The target is Late lactation protein B-like from Didelphinae, possibly a single domain of it: MKILFLTIALSLFTILQAGPSITSENMFKDKYYINSIVSSMELLENINVTMSPLTFSQFKDGNMEVTLTSKTSGKCEEMKVKLKKTDDPMKFSVDEGKRDVYITKTSVPDHWIIICEGELHGKQIRVAKLVGPNTYANPLAMKEFKEFIKKEGLGDKRIISPSQEESCTPE

The starting design is a 64-residue minibinder: DPEEELLDILAKIPFQGVFVSREDLLKIAKKYGFDDDEAEEFFKKHFDIRVDDNGNYLLKLKPQ

Co-folded model of the target and the binder:
Amino acid sequence: MKILFLTIALSLFTILQAGPSITSENMFKDKYYINSIVSSMELLENINVTMSPLTFSQFKDGNMEVTLTSKTSGKCEEMKVKLKKTDDPMKFSVDEGKRDVYITKTSVPDHWIIICEGELHGKQIRVAKLVGPNTYANPLAMKEFKEFIKKEGLGDKRIISPSQEESCTPE
Amino acid sequence: DPEEELLDILAKIPFQGVFVSREDLLKIAKKYGFDDDEAEEFFKKHFDIRVDDNGNYLLKLKPQ
């Protein structure tokens, strides 16, 4: 009876993990783009925002690093953000525990949803981002993102589509 | 207080990790009574600023 129950539980656990999921082994090092942003604390209307392309790197200890690039004074400069693993495989700690980052897959290959949580002036701020391999959003991934943000209580917020900064390669 | 109101509006930007054009930031500040020079001093006072080659600002809120 206990052996059969464990076998059934493992089978259900495997099925639940068979769909899109995030682990450090599933993050690609290819360049990614922020297709859409939703925030619990909205920016003013008519602000034009730009995003840098992202690269994800994995470390052997399970920590990750996000690298952004931009051209500054004619040089390609990098900005690196370290994500410290937690006991939750989808959750990372950033900025010495001041922020949490959640990363989950969509059903569309190479499309991810990232939620950043932190605090601004004593209030929680939550920012959800759709990440993909193209500068434009995949329609199915966008549909999943819209359903996700509704479940997260952000369905009444404006979806921002940032302009994309040119890719550059540091020397 | 216009300075506090402007700071509350602009402090949301760093959390989104986005670049915003200098022009848009100046337009916002002007609505709160800051001319361009006053606005640049305000931005420098409250934020660490990285400027890209397209004139877009990446803001990081300074500690108190």

The binder's first two helices lie against a largely hydrophobic target loop carrying M41, L43, L44 and I47, and the first also reaches target L120 and I125. A binder loop runs alongside target T50, while the binder's strands face target S70, M79 and E165. Every structure and outcome here comes from computation, with nothing measured at the bench. Each candidate adds mutations to the parent, the best binder design so far.

Problem: Binder V20 touches target I47, and binder I28 touches target L44 and I47. What follows from V to R at position 20 and I to V at position 28?

Solution: The candidate is a far poorer predicted binder, with no reliable bound arrangement. Placing a charge against a hydrophobic patch while trimming its cover is a plausible cause.

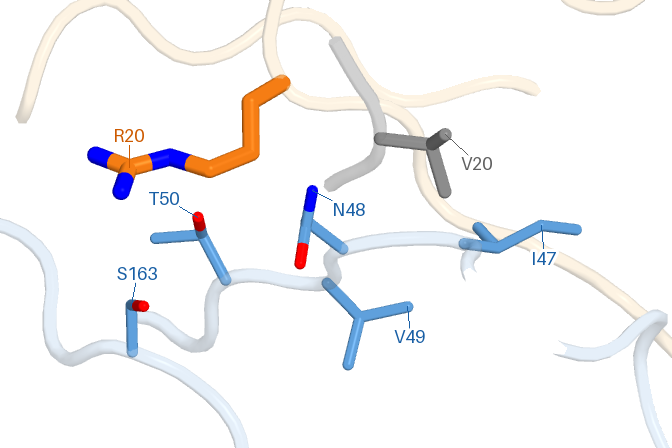
V to R at position 20, overlaid on the parent's pose near target I47 and V49, with the old side chain gray, the new one orange and target residues blue. Only one of the repeated predictions is pictured each time, with dashes for its possible hydrogen bonds; the discussion ignores those that don't recur across predictions.

Problem: Binder F19 pairs backbones with target T50 and touches S70, while binder D53 hydrogen-bonds to the target backbone at K71, S73 and G74. How do F to M at position 19 and D to P at position 53 fare?

Solution: The calculation disfavors them. M19 keeps the backbone pairing but trades target S70 for E165. P53, lacking both a backbone NH and a carboxylate, loses the hydrogen bonds, which probably contributes.

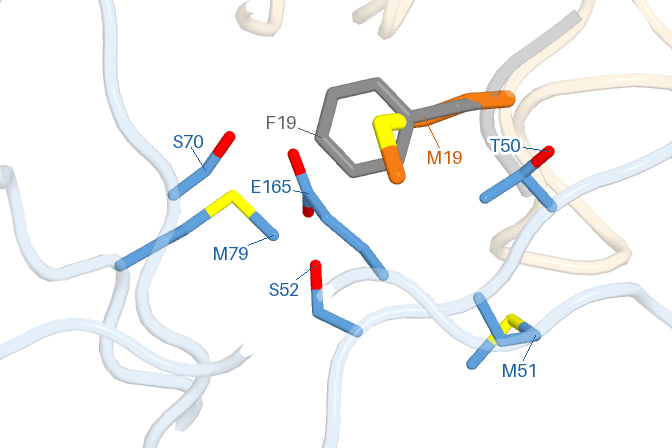
F to M at position 19, near target T50, S70 and E165.

Problem: Binder I28 rests on target L44 and I47, whereas binder L61 has no lasting target contact. What about I to M at position 28 with L to P at position 61?

Solution: This pair is far inferior by the score, and the binder cannot be placed with confidence. Proline may disrupt its second strand, though methionine could also fit poorly.

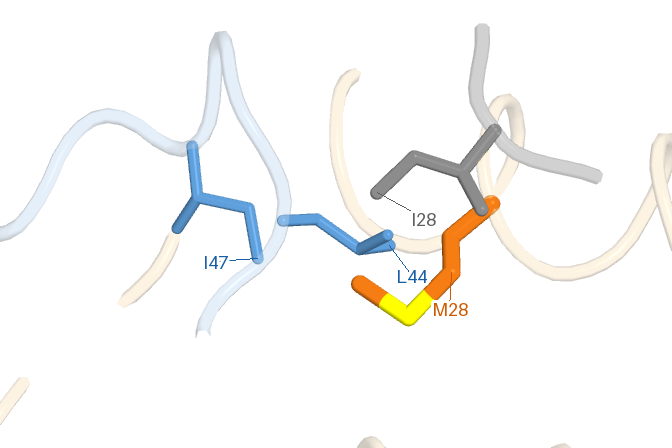
I to M at position 28, near target L44 and I47.

Problem: Binder I9 touches target L44, and binder D52 sits near the similarly charged target E165. What comes of I to Q at position 9 and D to N at position 52?

Solution: The result is a better predicted binder and becomes the parent. Q9 still touches target L44 and adds a hydrogen bond to its backbone. N52 hydrogen-bonds to target E165, and binder K31 gains a salt bridge with target E45. Both relieved repulsion and new polar contacts could explain the gain.

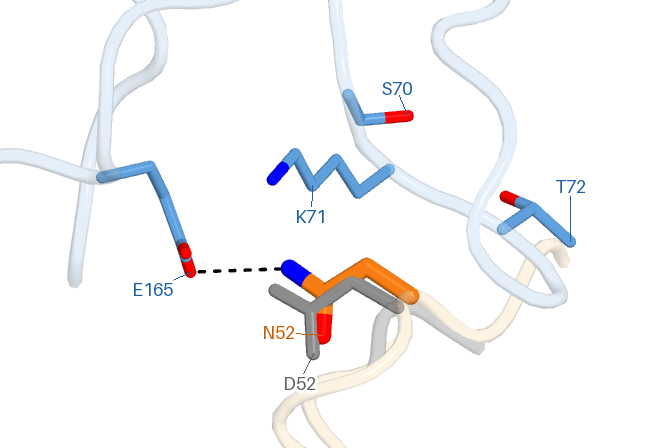
D to N at position 52, near target S70 and E165.

Problem: Binder I13 lies against target L43, and binder N52 now bonds to target E165. What happens with I to D at position 13 and N to D at position 52?

Solution: The calculation strongly disfavors the candidate and finds no dependable pose. Likely, one carboxylate is costly to bury against leucine while the other restores the repulsion.

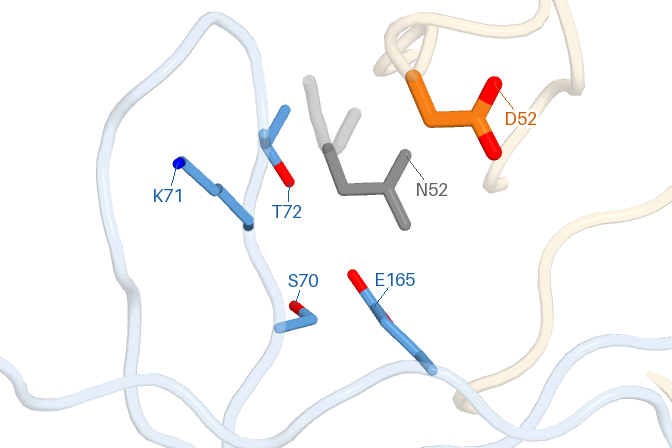
N to D at position 52, near target S70 and E165.

Problem: Binder F19 pairs backbones with target T50, and binder L58 touches target M79. What do F to W at position 19 and L to Y at position 58 do?

Solution: The candidate is superior by the score, so both mutations carry forward. W19 keeps the pairing, spreads over target T50, S70, M79 and E165, and hydrogen-bonds to target S52. Y58 stays on target M79, and binder N52 gains a bond to target S70. Tryptophan's broad ring and NH seem suited to this partly polar surface, though tyrosine may share the credit.

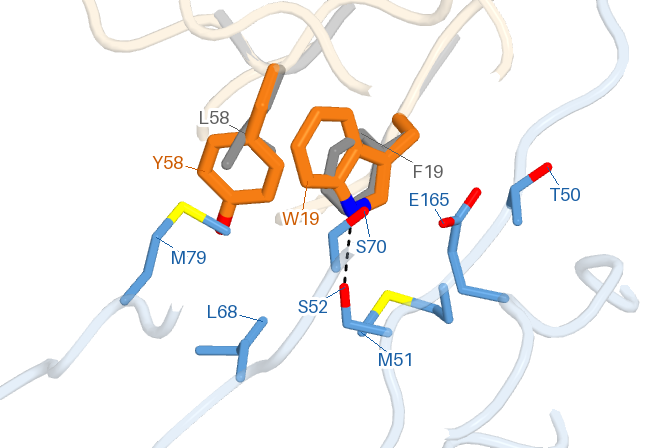
F to W at position 19 and L to Y at position 58, near target T50, S52 and M79.

Problem: Binder A11 touches target L120, and the backbone of binder Q16 bonds to target K129. How do A to D at position 11 and Q to R at position 16 compare?

Solution: They are about level by the score, and the parent stays. The old contacts persist, D11 bonds to target H121, and R16 reaches target L43 and the M41 backbone. Binder D8 loses its own bond to H121, perhaps offsetting the gains.

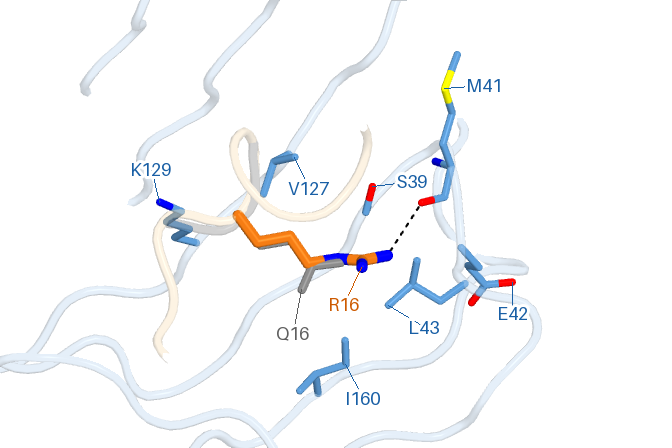
Q to R at position 16, near target M41, L43 and K129.

Problem: Binder K12 lies across target M41 and L43 and bonds to the E42 backbone, while binder Y32 grazes target L44. What results from K to E at position 12 and Y to F at position 32?

Solution: A far poorer predicted binder emerges. E12 keeps target M41 and bonds to target S39 but gives up L43 and E42, while F32 still only grazes. Glutamate cannot donate a hydrogen bond to a backbone carbonyl as lysine can, which may matter here.

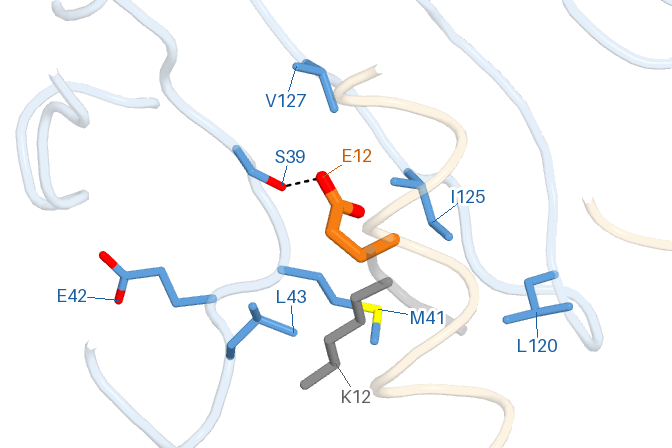
K to E at position 12, near target S39, M41 and E42.

Problem: Neither binder D35 nor K44 contacts the target consistently. What is the effect of D to T at position 35 and K to R at position 44?

Solution: The calculation has no real preference, so the parent remains. Neither new residue engages the target, presumably explaining the tie.

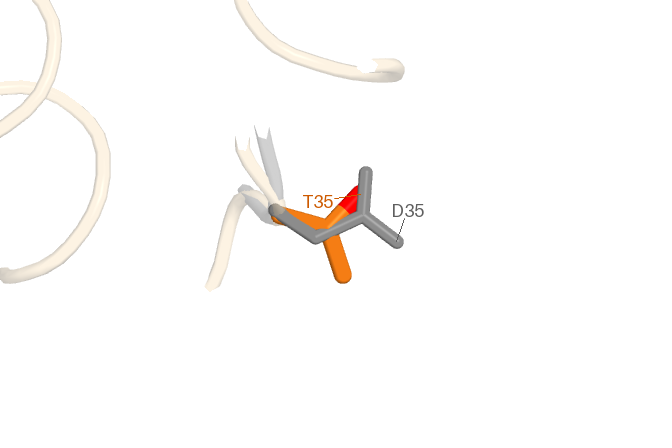
D to T at position 35, with no target residue near enough to show.

Problem: Binder V18 sits on target V49 and M51, and binder I28 on target E45 and I47. Where do V to F at position 18 and I to L at position 28 lead?

Solution: They are inferior by the score. F18 adds target I37, but L28 leaves target I47 and only brushes E45. Isoleucine's particular shape may matter, or the new ring may crowd its site.

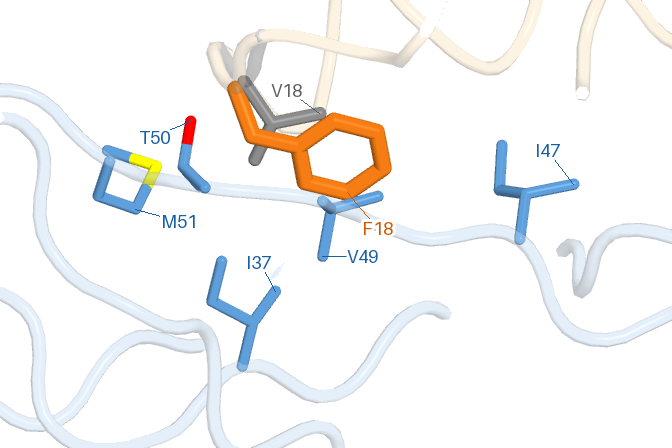
V to F at position 18, near target I37, V49 and M51.

Problem: Binder D1 has no regular target contact, and binder Q16 bonds through its backbone to target K129. What about D to G at position 1 with Q to R at position 16?

Solution: This is a comparable predicted binder, and the parent is kept. R16 again adds target L43 and a bond to the M41 backbone, so extra contacts need not bring a predicted benefit.

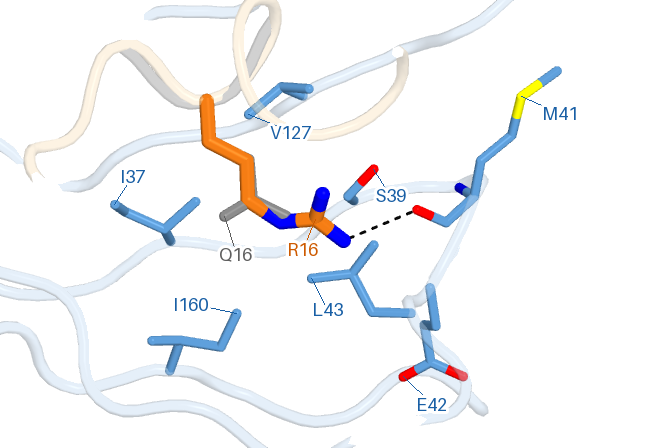
Q to R at position 16, near target M41, E42 and L43.

Problem: Binder D8 hydrogen-bonds to target H121, and binder N54 to target E165. How do D to E at position 8 and N to D at position 54 fare?

Solution: By the score, little changes, and the parent stands. E8 merely skims target L120, D54 puts a like charge near target E165, and binder N52 loses its bond to E165. The contacts do not explain the tie, unless these bonds contribute little.

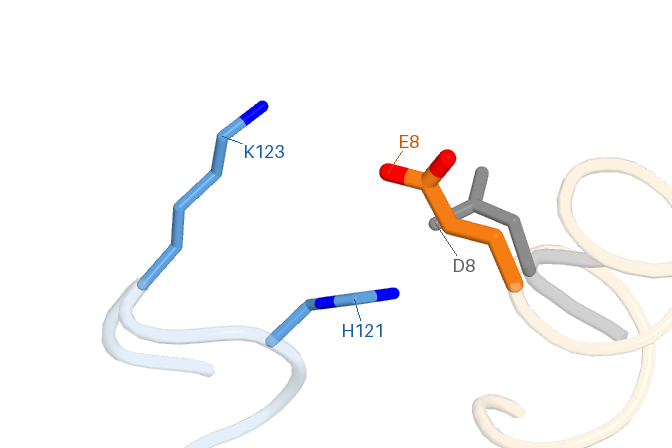
D to E at position 8, near target H121 and K123.

Problem: Binder K12 engages target M41, E42 and L43, and binder N54 bonds to target E165. What follows from K to P at position 12 and N to H at position 54?

Solution: The pair is disfavored by the calculation. P12 retains only target M41, and H54 hardly reaches target E165. Lost lysine contacts and a proline within the helix probably outweigh a new salt bridge from binder D8 to target K123.

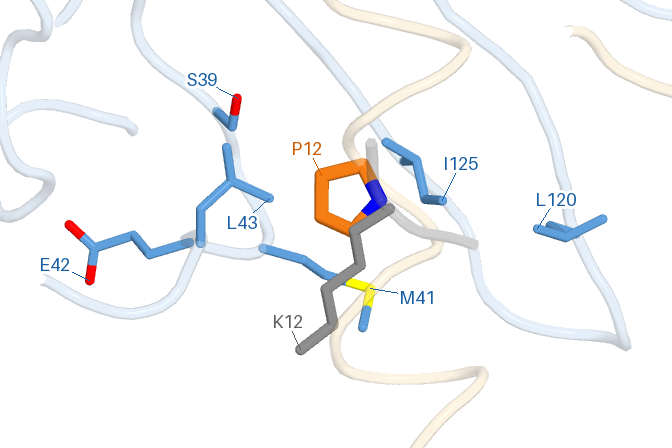
K to P at position 12, near target M41, E42 and L43.

Problem: Binder G17 lightly contacts target M51 and K129, and binder D24 rests on target I47. What comes of G to Y at position 17 and D to L at position 24?

Solution: Together they make a much poorer predicted binder. Y17 bonds to target R99 and L24 stays on target I47, but binder I28 loses I47. The binder loop may need glycine's flexibility, or leucine may shift the second helix.

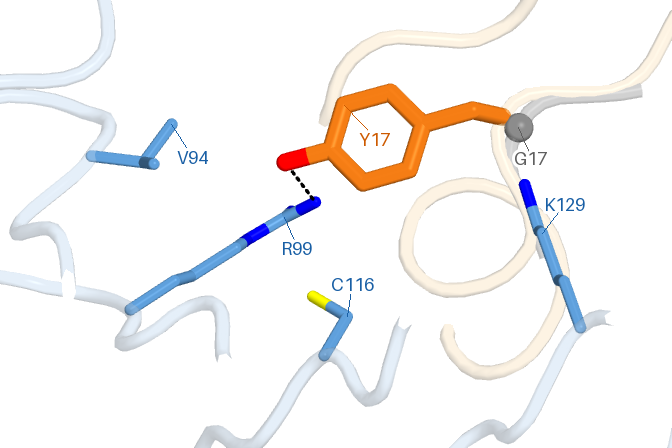
G to Y at position 17, near target R99 and K129.

Problem: Binder F15 nestles among target R99, G118, L120 and I125, and binder R50 touches target M79. What do F to I at position 15 and R to Q at position 50 do?

Solution: By the score, the candidate is inferior. Q50 keeps target M79, but I15 holds only target I125, suggesting that the smaller side chain cannot span the patch the ring covers.

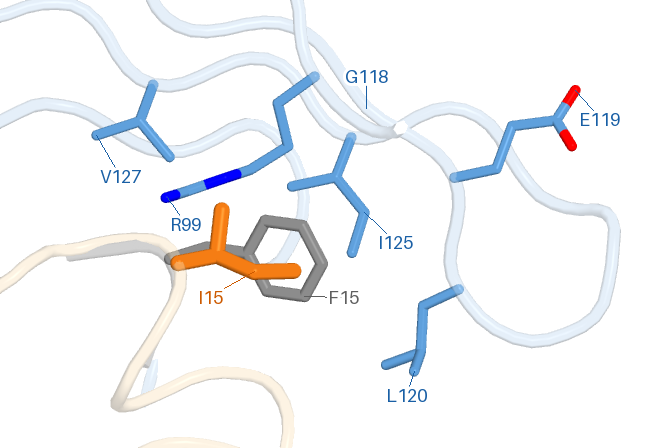
F to I at position 15, near target R99, L120 and I125.

Problem: Binder Q9 bonds to the target L44 backbone, and binder W19 covers target T50, S70, M79 and E165. What happens with Q to F at position 9 and W to N at position 19?

Solution: The calculation heavily disfavors them. F9 touches target L43 and E45 but cannot make glutamine's hydrogen bond, and N19 keeps only the backbone pairing with target T50. Losing tryptophan's broad footprint is likely part of the cost.

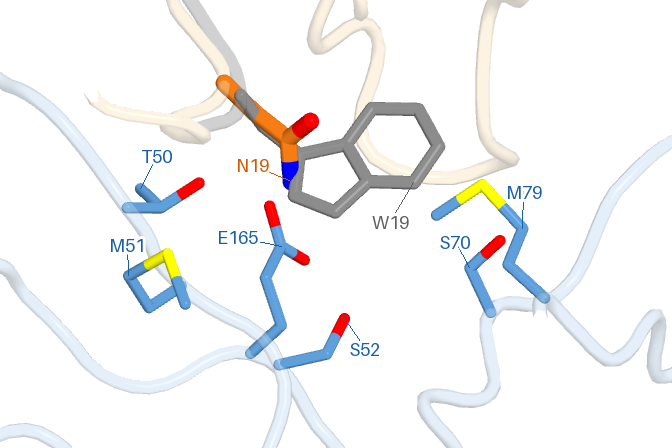
W to N at position 19, near target T50, S70 and M79.

Problem: Binder Q9 meets target L44, and binder I28 meets target E45 and I47. How do Q to Y at position 9 and I to Y at position 28 compare?

Solution: They are far inferior by the score, and no trustworthy complex is predicted. Two bulky rings may be more than this target loop can accommodate.

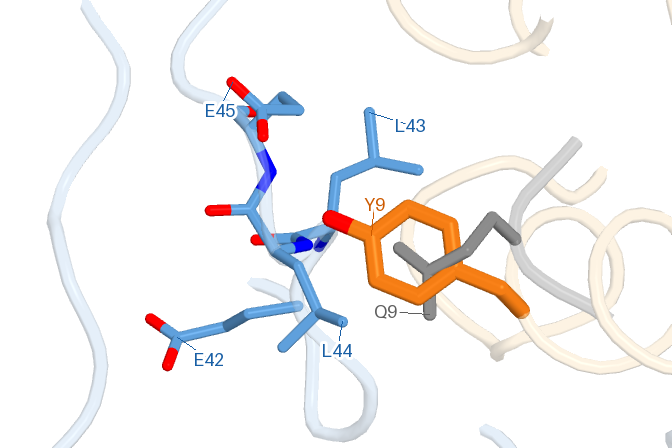
Q to Y at position 9, overlaid on the parent's pose near target L43, L44 and E45.

Problem: Binder D24 touches target I47, and binder R50 touches target M79. What results from D to V at position 24 and R to G at position 50?

Solution: The candidate is a far poorer predicted binder. V24 keeps target I47, but G50 loses target M79 and binder I28 loses target E45. Glycine may loosen the strand, and position 24 may prefer a polar residue.

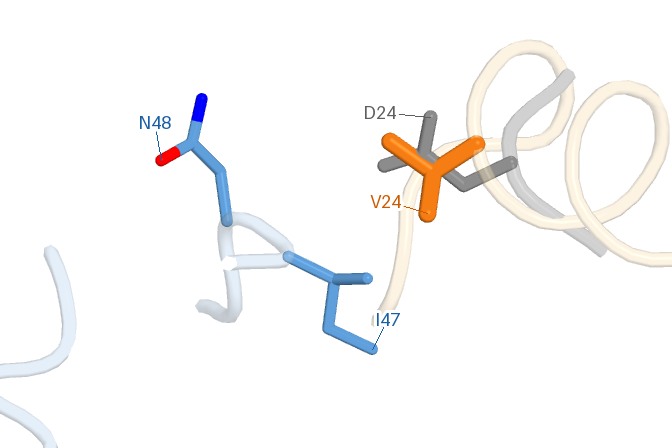
D to V at position 24, near target I47 and N48.

The best design overall carries I to Q at position 9, F to W at position 19, D to N at position 52 and L to Y at position 58. It is a far better predicted binder than the start, with a confidently modelled interface.

Its sequence is: DPEEELLDQLAKIPFQGVWVSREDLLKIAKKYGFDDDEAEEFFKKHFDIRVNDNGNYYLKLKPQ

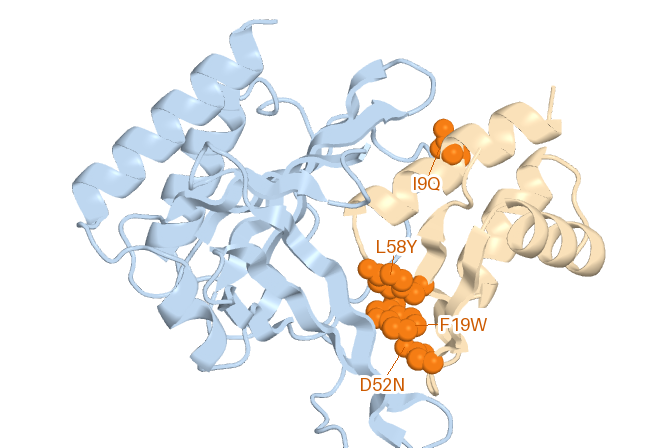
The final complex, with the target pale blue, the binder pale orange and side chains that differ from the start as orange spheres.

Because the mutations come in pairs, preferences at single positions remain inferences. The predictions favor broad aromatic side chains at binder positions 15 and 19: phenylalanine against target L120 and I125, and tryptophan across target T50, S70 and M79, with binder R50 and Y58 also on M79. Along the target loop from M41 to M51, they favor aliphatic binder residues at I13, V18, V20 and I28, plus Q9 and K12 to donate hydrogen bonds to the target backbone. They also favor a neutral binder N52 beside target E165, and binder D53 holding the target backbone around K71 to G74.

The predictions argue against new charges on the hydrophobic loop, an acid at position 12, rings at positions 9 and 28, hydrophobic replacements for binder D24, replacing binder G17, and proline or glycine within the binder's helices and strands.